Editing a minibinder against a PD-(D/E)XK endonuclease-like protein

An arginine sits on an exposed strand of the target, offering a partner both its backbone for hydrogen bonds and a long, positively charged side chain. The target is a PD-(D/E)XK endonuclease-like domain-containing protein from Actinomycetes, and its partner here is a 70-residue minibinder. Every structure and effect described comes from computation, with nothing measured by experiment.

The target sequence, possibly a single domain: MPFPPNPLARRGTAFHTWLENRFGATRLLDIDELPGAGDADAAPDADLDRLKEAFLTSAWAERTPHDVEVPFEAEFDGISVRGRMDAVYKDPDGWTVVDWKTGAVPDAEALPALSVQLAAYRLAWAALVDAPLEQVRAAFHYVRHDHTLRPADLLDEAGLKDLIRSVG

The starting binder: MTESERFSEFLRRLLAGNLSASELRREMDSLPHVRWSEDGREGTAFLPYEDAPDDLDDVEMEIRVRLEPD

In silico complex, binder last:
Amino acid sequence: MPFPPNPLARRGTAFHTWLENRFGATRLLDIDELPGAGDADAAPDADLDRLKEAFLTSAWAERTPHDVEVPFEAEFDGISVRGRMDAVYKDPDGWTVVDWKTGAVPDAEALPALSVQLAAYRLAWAALVDAPLEQVRAAFHYVRHDHTLRPADLLDEAGLKDLIRSVG
Amino acid sequence: MTESERFSEFLRRLLAGNLSASELRREMDSLPHVRWSEDGREGTAFLPYEDAPDDLDDVEMEIRVRLEPD
């Protein structure tokens, strides 16, 4: 028997669930018909409404991702990293994996650590579609602040890139 | 440091280098969401979504490590 409570509670946040449904509906339905476009959640949430509005005015809202909520797993040296890529966009020259963040933009000192998550996404997607890593980009998008952070600007590039490529 | 930042810093240290089993255990035990196997040789660190911090069955990311004996 399927367990229906997962769609209500399981996508982490009401925002991620709304966005996943919106992307599915964008491929099939009018945006105005999205569930919860104005009042869908179990409780009113003005903060959620602000997140939705911020997203809808972002450049990312104008694009339809190639895939959403893509599971991945990478293994190396007895270490397994598993997760879900929020959205993957097809670009003319490759791919961009985007992770939606509903919190604050991090301080500069935190960026090198946070960029490691994006490196994992790049590796995972490149492996999944058998693409050169150079063609795969990854970014955090801080929805509340309409601010996109990209890993190429953020990593201690030589050491981290070599480490990620030597995984396994 | 947020939970996401601490989790990612752990991943960075893990990927960057040669943590001993005791260092790895200490680093993981400093994280808010960790589960160890009964024999203590396999640990999992979880990164829940920010707005669902108690749901460890549907997380943003997880890291599983296997500790070798010292």

The binder's first helix lies against a mostly nonpolar surface that includes the target's Phe76, Ile79 and Val116. Its third strand pairs with the target strand carrying that arginine, Arg82, and a loop reaches toward the target's His16 and Thr102. Each new design is made from the best so far, called the working design, and compared with it.

The first design makes L15M in the first helix, where Leu15 rests against the target's Phe76 and Leu163. The predicted verdict is neutral. Methionine touches the same residues, which suggests that either flexible nonpolar side chain suits the spot. The edit is not kept.

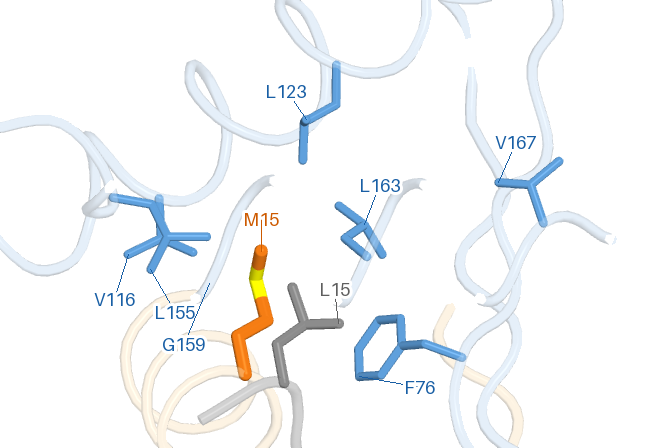
L15M near the target's Phe76 and Leu163, with the old side chain gray, the new one orange and target residues blue. These views use one predicted model apiece and draw its polar contacts as dashes; only those that persist from model to model count as bonds in the text.

Next come D57N and R66L. The binder's loop residue Asp57 has no lasting contact, while Arg66, in the third strand, shares a backbone hydrogen bond with the target's Gly78. With these edits, the modelled hold on the target is essentially unchanged. Asn57 stays free and Leu66 keeps the bond, which needs no particular side chain. Neither edit is kept.

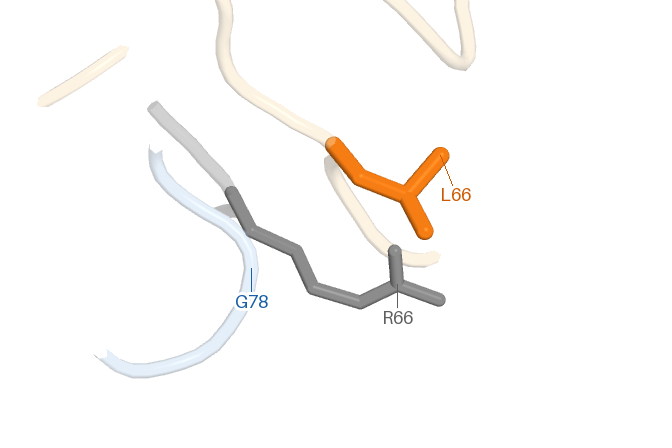
R66L beside the target's Gly78.

R12A shortens a first-helix arginine that leans on the target's Val116. Compared with the working design, this binder shows a gain in predicted affinity. Ala12 still meets Val116 and also touches the target's Val167. A small, helix-favoring side chain probably fits this nonpolar surface better than a long charged one. R12A is carried forward.

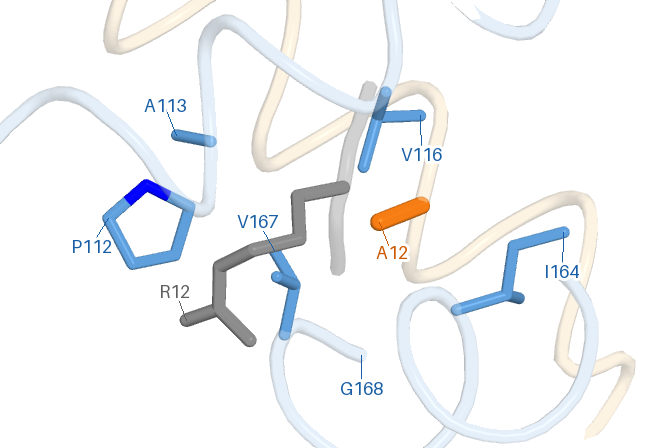
R12A among the target's Val116, Ile164 and Val167.

The next design combines A16D, P53E and E62L. The binder's Ala16 grazes the target's Ile164, its loop residue Pro53 has no steady partner, and its Glu62 pairs backbones and forms a salt bridge with the target's Arg82. The computed verdict is a loss. Leu62 keeps the backbone bond but cannot form the bridge, while Asp16 gains one to the target's Arg165. Removing negative charge beside Arg82 may be the cost, though the edits cannot be separated.

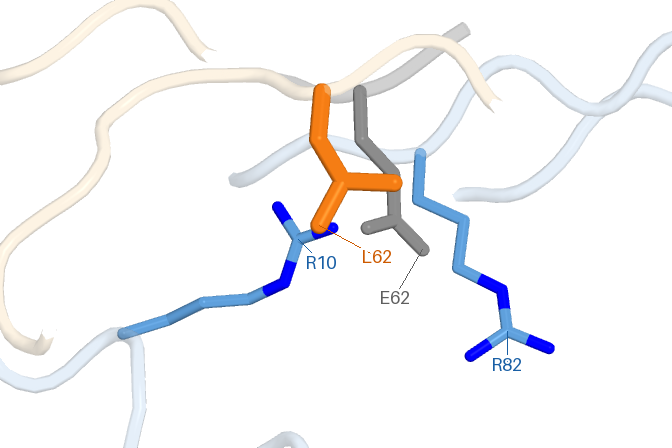
E62L near the target's Arg10 and Arg82.

S8N, E9L and L15M all alter the first helix. Ser8 touches the target's Ala113, Glu9 brushes Ala113 and Val167, and Leu15 now meets Phe76 and Ile164. The predicted hold stays about the same. Asn8 bonds to the backbone of the target's Gln117, Leu9 settles onto Ala113 and Val167, and Met15 meets Phe76 and Leu160. The binder's Ala12 trades Val167 for Ile164, so contacts may simply be redistributed. The working design stands.

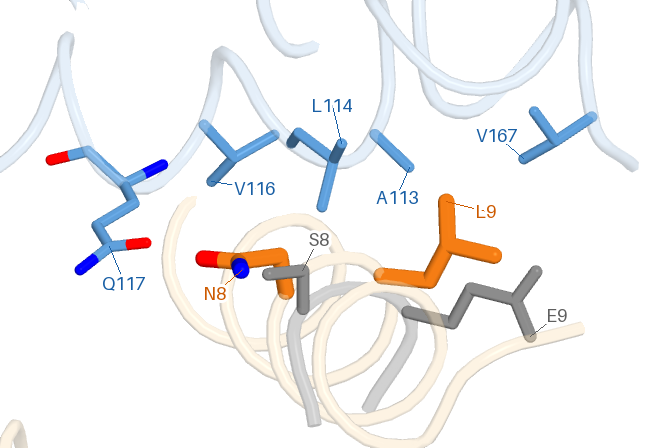
S8N and E9L beside the target's Ala113, Gln117 and Val167.

In the binder's loop, D51Y and P53L replace an aspartate that touches the target's Thr13 and a proline with no regular contact. Relative to the working design, predicted affinity falls. Tyr51 reaches the target's Leu8, Ala9 and Gly12, and Leu53 also meets Ala9, so added contact alone is no assurance of improvement. The loop may depend on the small charged aspartate, the stiff proline, or both.

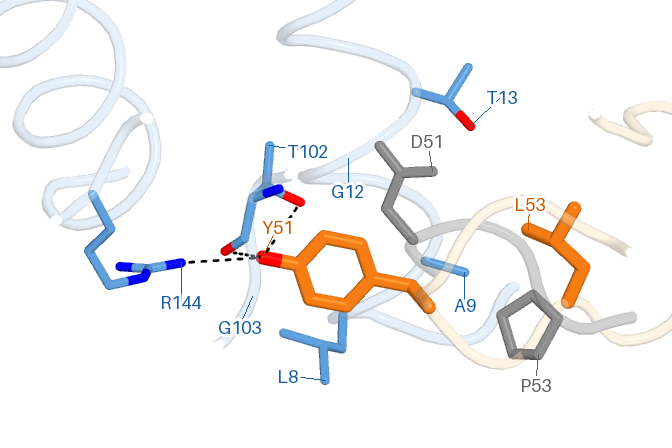
D51Y and P53L near the target's Leu8, Ala9, Gly12 and Thr13, with the old binder laid onto the new pose.

Another design carries L11W, L15F and M61D. In the helix, Leu11 contacts the target's Val116 and Leu15 its Phe76 and Ile164; in the strand, Met61 contacts the target's Val81 and Tyr121. The predicted verdict is a large loss. The binder cannot be placed reliably, so there are no new contacts to read. Bulky rings may crowd the helix, and aspartate would bring charge into a nonpolar spot, but no single edit can be blamed here.

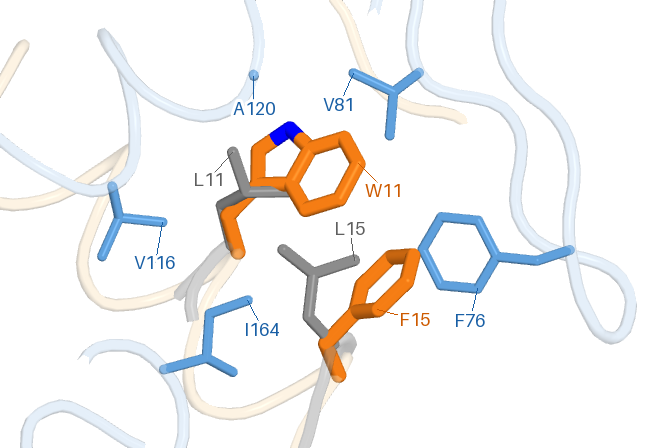
L15F and L11W near the target's Phe76, Val81 and Val116, with the variant laid onto the earlier design's pose.

S8Q and A52S change the helix serine next to the target's Ala113 and a loop alanine that skims its Thr13. The modelled grip neither tightens nor loosens. Gln8 adds contact with the target's Gln117, including a hydrogen bond to its backbone, and Ser52 remains marginal. The binder's Met61 loses the target's Val81 and Tyr121, perhaps offsetting that addition. Neither edit is kept.

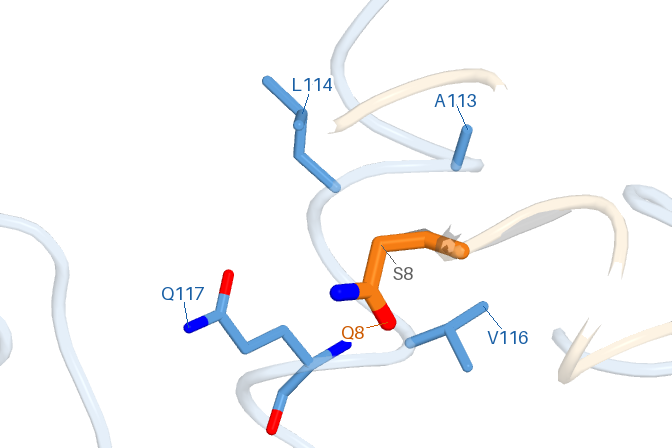
S8Q beside the target's Ala113 and Gln117.

L15M is now tried alone on the design carrying Ala12, where Leu15 lies against the target's Phe76 and Ile164. This binder shows no appreciable change in predicted affinity. Met15 keeps the same partners, again suggesting an even exchange, and leucine stays.

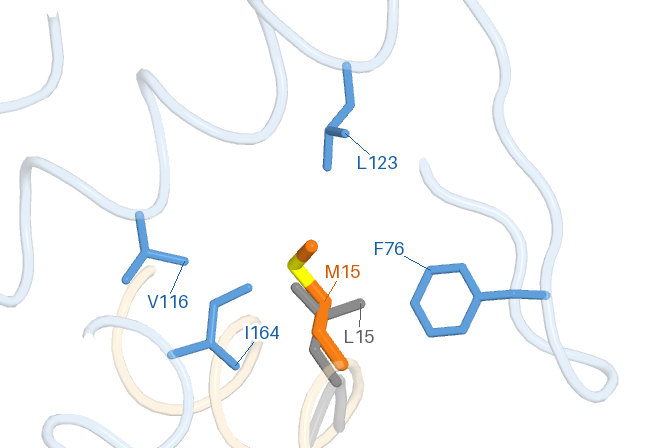
L15M among the target's Phe76, Leu123 and Ile164.

E5K and L11I edit the first helix, where Glu5 meets the target's Ala110 and Leu114, and Leu11 its Val116. The computed verdict is a loss. Lys5 retains only Ala110, Ile11 still touches Val116, and the binder's Asp51 leaves the target's Thr13. Positive charge near the start of a helix tends to destabilize it, as does a side chain that branches close to the backbone, so either edit could be responsible.

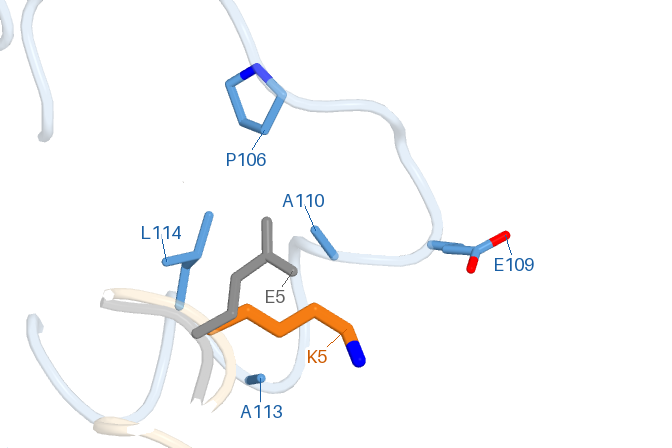
E5K near the target's Glu109, Ala110 and Leu114.

L47Q, Y49T and A52F alter the second strand and the loop after it. The old contacts are all light: Leu47 with the target's Gln117, Tyr49 with its His16, Glu69, Arg84 and Asp86, and Ala52 with its Thr13. With these edits, the predicted hold loosens. Gln47 and Thr49 find no stable partners, and Phe52 only grazes the target's Gly12. The binder shifts, and its Glu5 and Ala12 lose contacts, suggesting that lightly touching residues can help position the rest.

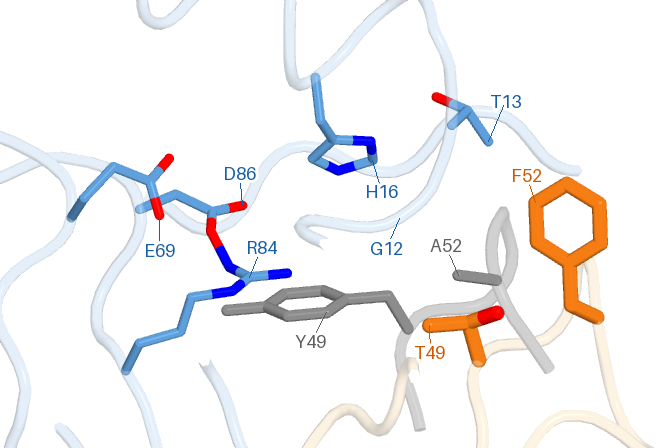
Y49T and A52F near the target's Gly12, Thr13, His16 and Arg84.

S8N returns, paired with N18G. Ser8 sits against the target's Ala113, and Asn18, in the loop after the first helix, has no persistent contact. Compared with the working design, this binder gains predicted affinity. Asn8 keeps Ala113, touches the target's Gln117 and bonds to its backbone; Gly18 stays free. The binder's Ala12 gains the target's Ile164 and its Leu14 gains Phe76, though some contacts elsewhere lapse. Since the Gln117 bond also appears in neutral designs, glycine's flexibility may help the helix settle, but neither edit is isolated. Both are carried forward.

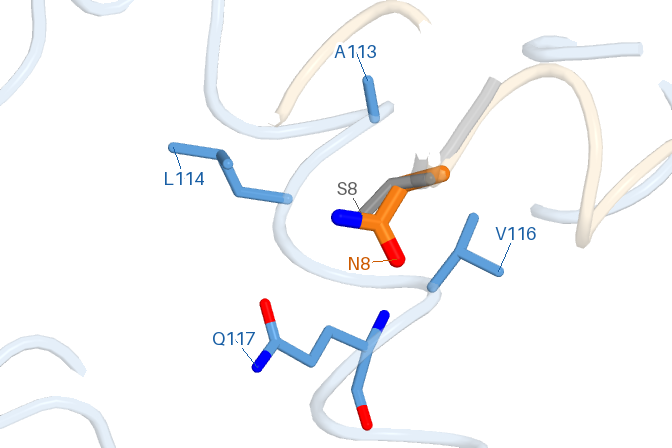
S8N beside the target's Ala113 and Gln117.

E9Q removes the charge from a helix glutamate resting on the target's Val167. The predicted verdict is neutral. Gln9 makes the same contact, probably through the carbon stem that the two side chains share. Glutamate stays.

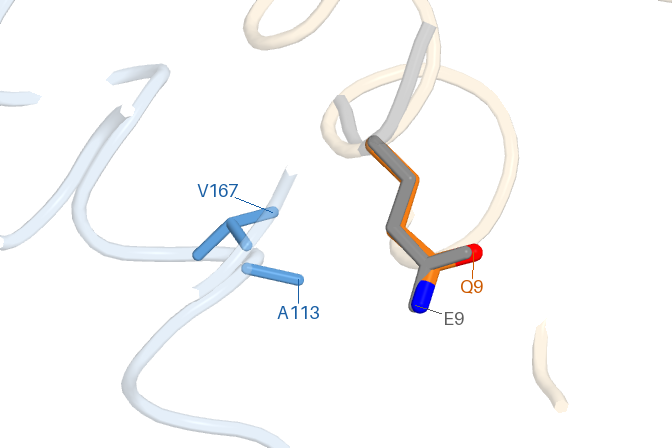
E9Q near the target's Ala113 and Val167.

L11W, this time alone, enlarges a helix leucine lodged against the target's Val81 and Val116. The modelled hold loosens sharply. Trp11 keeps those partners and reaches the target's Gln117 and Ala120, but along the helix Glu5 loses the target's Ala113, Asn8 its bond to Gln117, and Glu9 its contact with Val167. The ring is probably too large for the space and displaces its neighbors.

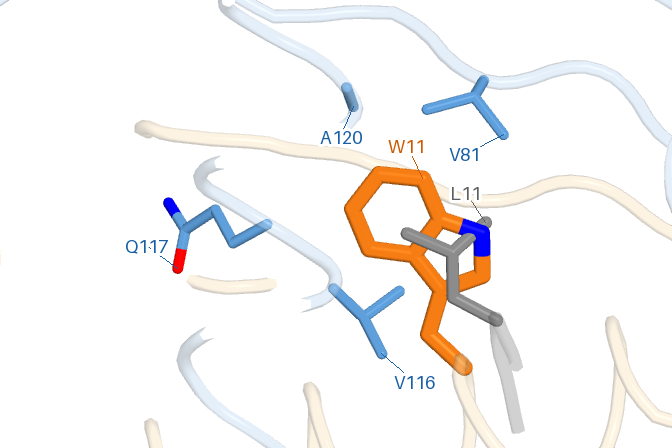
L11W among the target's Val81, Val116, Gln117 and Ala120.

R13T, D51N and E62R span helix, loop and strand. Arg13 touches the target's Gly168, Asp51 now hydrogen-bonds with its Ala9, Gly12 and Thr102, and Glu62 bridges to its Arg82. Against the working design, this binder shows a loss of predicted affinity. Thr13 of the binder has no steady contact, Asn51 keeps only faint ones, and Arg62 retains just the backbone bond. The lost loop bonds and a positive charge beside Arg82 are both plausible causes.

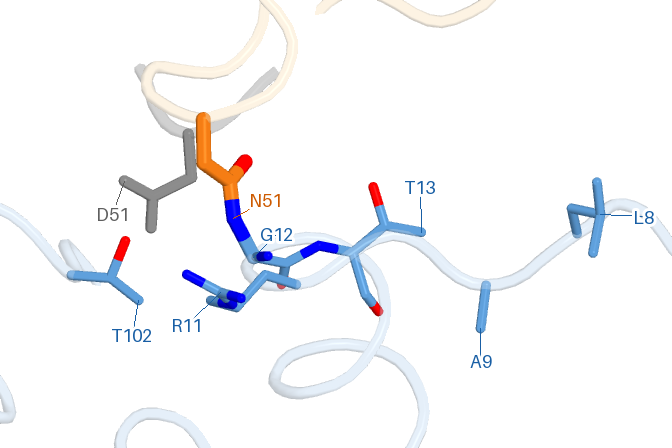
D51N near the target's Ala9, Gly12 and Thr102.

L14V, L15M and E38A come next. In the helix, Leu14 meets the target's Phe76 and Ile79, and Leu15 its Phe76 and Ile164; the loop residue Glu38 has no lasting partner. The computed verdict is a gain. Val14 keeps its contacts, Met15 adds the target's Ala120, and Ala38 stays free. The binder's Gly18 backbone bonds to the target's Asp77, its Leu24 reaches Ile79 and its Met61 regains Val81, while Asn8 loses its bond to the Gln117 backbone. L15M alone is neutral in earlier designs, so the smaller valine may let the helix seat differently, though a role for E38A cannot be excluded. All three edits are carried forward.

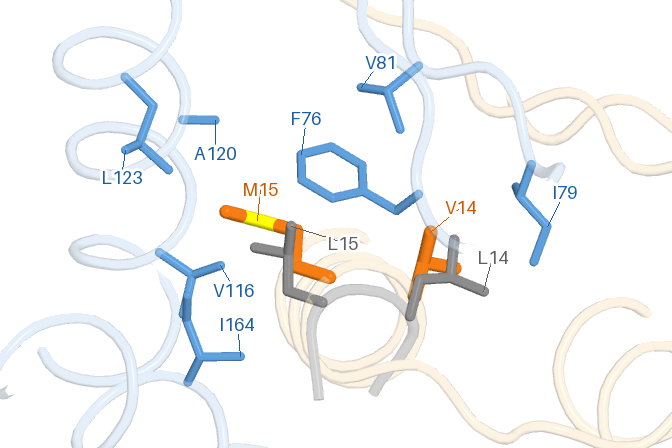
L15M and L14V among the target's Phe76, Ile79, Ala120 and Ile164.

V14M and E62W replace the helix valine on the target's Phe76 and Ile79, and the strand glutamate, which now holds the target's Arg82 only through the backbone. The predicted grip loosens greatly. Met14 loses Phe76, and the neighboring Met15 loses the target's Ala120, while Trp62 keeps the backbone bond and lies against Arg82. Crowding of the helix or removal of negative charge near Arg82 may contribute, but there is no salt bridge to lose here, and the contacts do not explain the size of the drop.

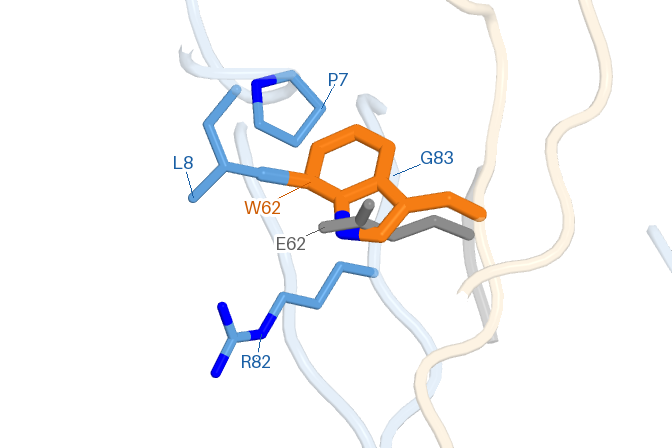
E62W beside the target's Pro7, Leu8 and Arg82.

E9D, G18I and Y49F change Glu9, which touches the target's Val167, Gly18, whose backbone bonds to its Asp77, and Tyr49, which rests on its His16. Compared with the working design, predicted affinity drops. Asp9 scarcely reaches Val167, Ile18 loses the Asp77 bond, and Phe49 leaves His16 and merely brushes the target's Arg84. A shorter reach, a less flexible loop and a missing hydroxyl could each play a part.

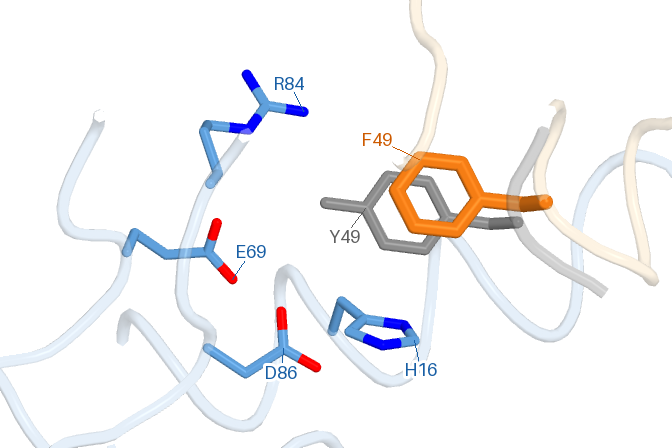
Y49F near the target's His16, Glu69, Arg84 and Asp86.

The best design overall carries S8N, R12A, L14V, L15M, N18G and E38A. It is predicted to bind far better than the starting design, and its interface is modelled with confidence.

Its sequence: MTESERFNEFLARVMAGGLSASELRREMDSLPHVRWSADGREGTAFLPYEDAPDDLDDVEMEIRVRLEPD

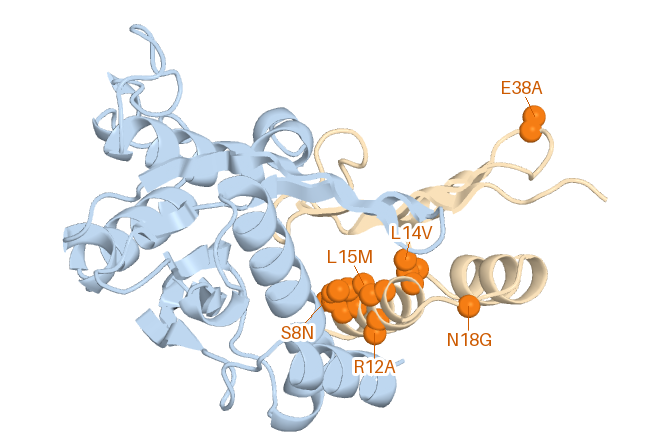
The whole final complex, with the target pale blue, the binder pale orange and side chains that differ from the start as orange spheres.

For this target, the predictions favor a first helix with modestly sized nonpolar side chains: leucine at binder position 11 against the target's Val81 and Val116, alanine at 12 against its Val116, Ile164 and Val167, and valine at 14 with methionine at 15 around its Phe76. Only the alanine is shown to help on its own. Asparagine at 8, facing the target's Gln117, and glycine at 18, beside its Asp77, are favored as a pair, while position 9 accepts glutamate or glutamine.

They also favor keeping the binder's third strand paired with the target's Ser80, Arg82 and Arg84, with Glu60 bridging to the target's Lys101, Met61 on its Val81 and Tyr121, and Glu62 beside its Arg82. In the loop, they favor retaining Tyr49 by the target's His16 and Asp51 by its Thr102. The clearest thing to avoid is tryptophan at binder position 11. Every design that replaces Tyr49, Asp51 or Glu62 is also predicted to bind less well, although each of those designs carries other edits too.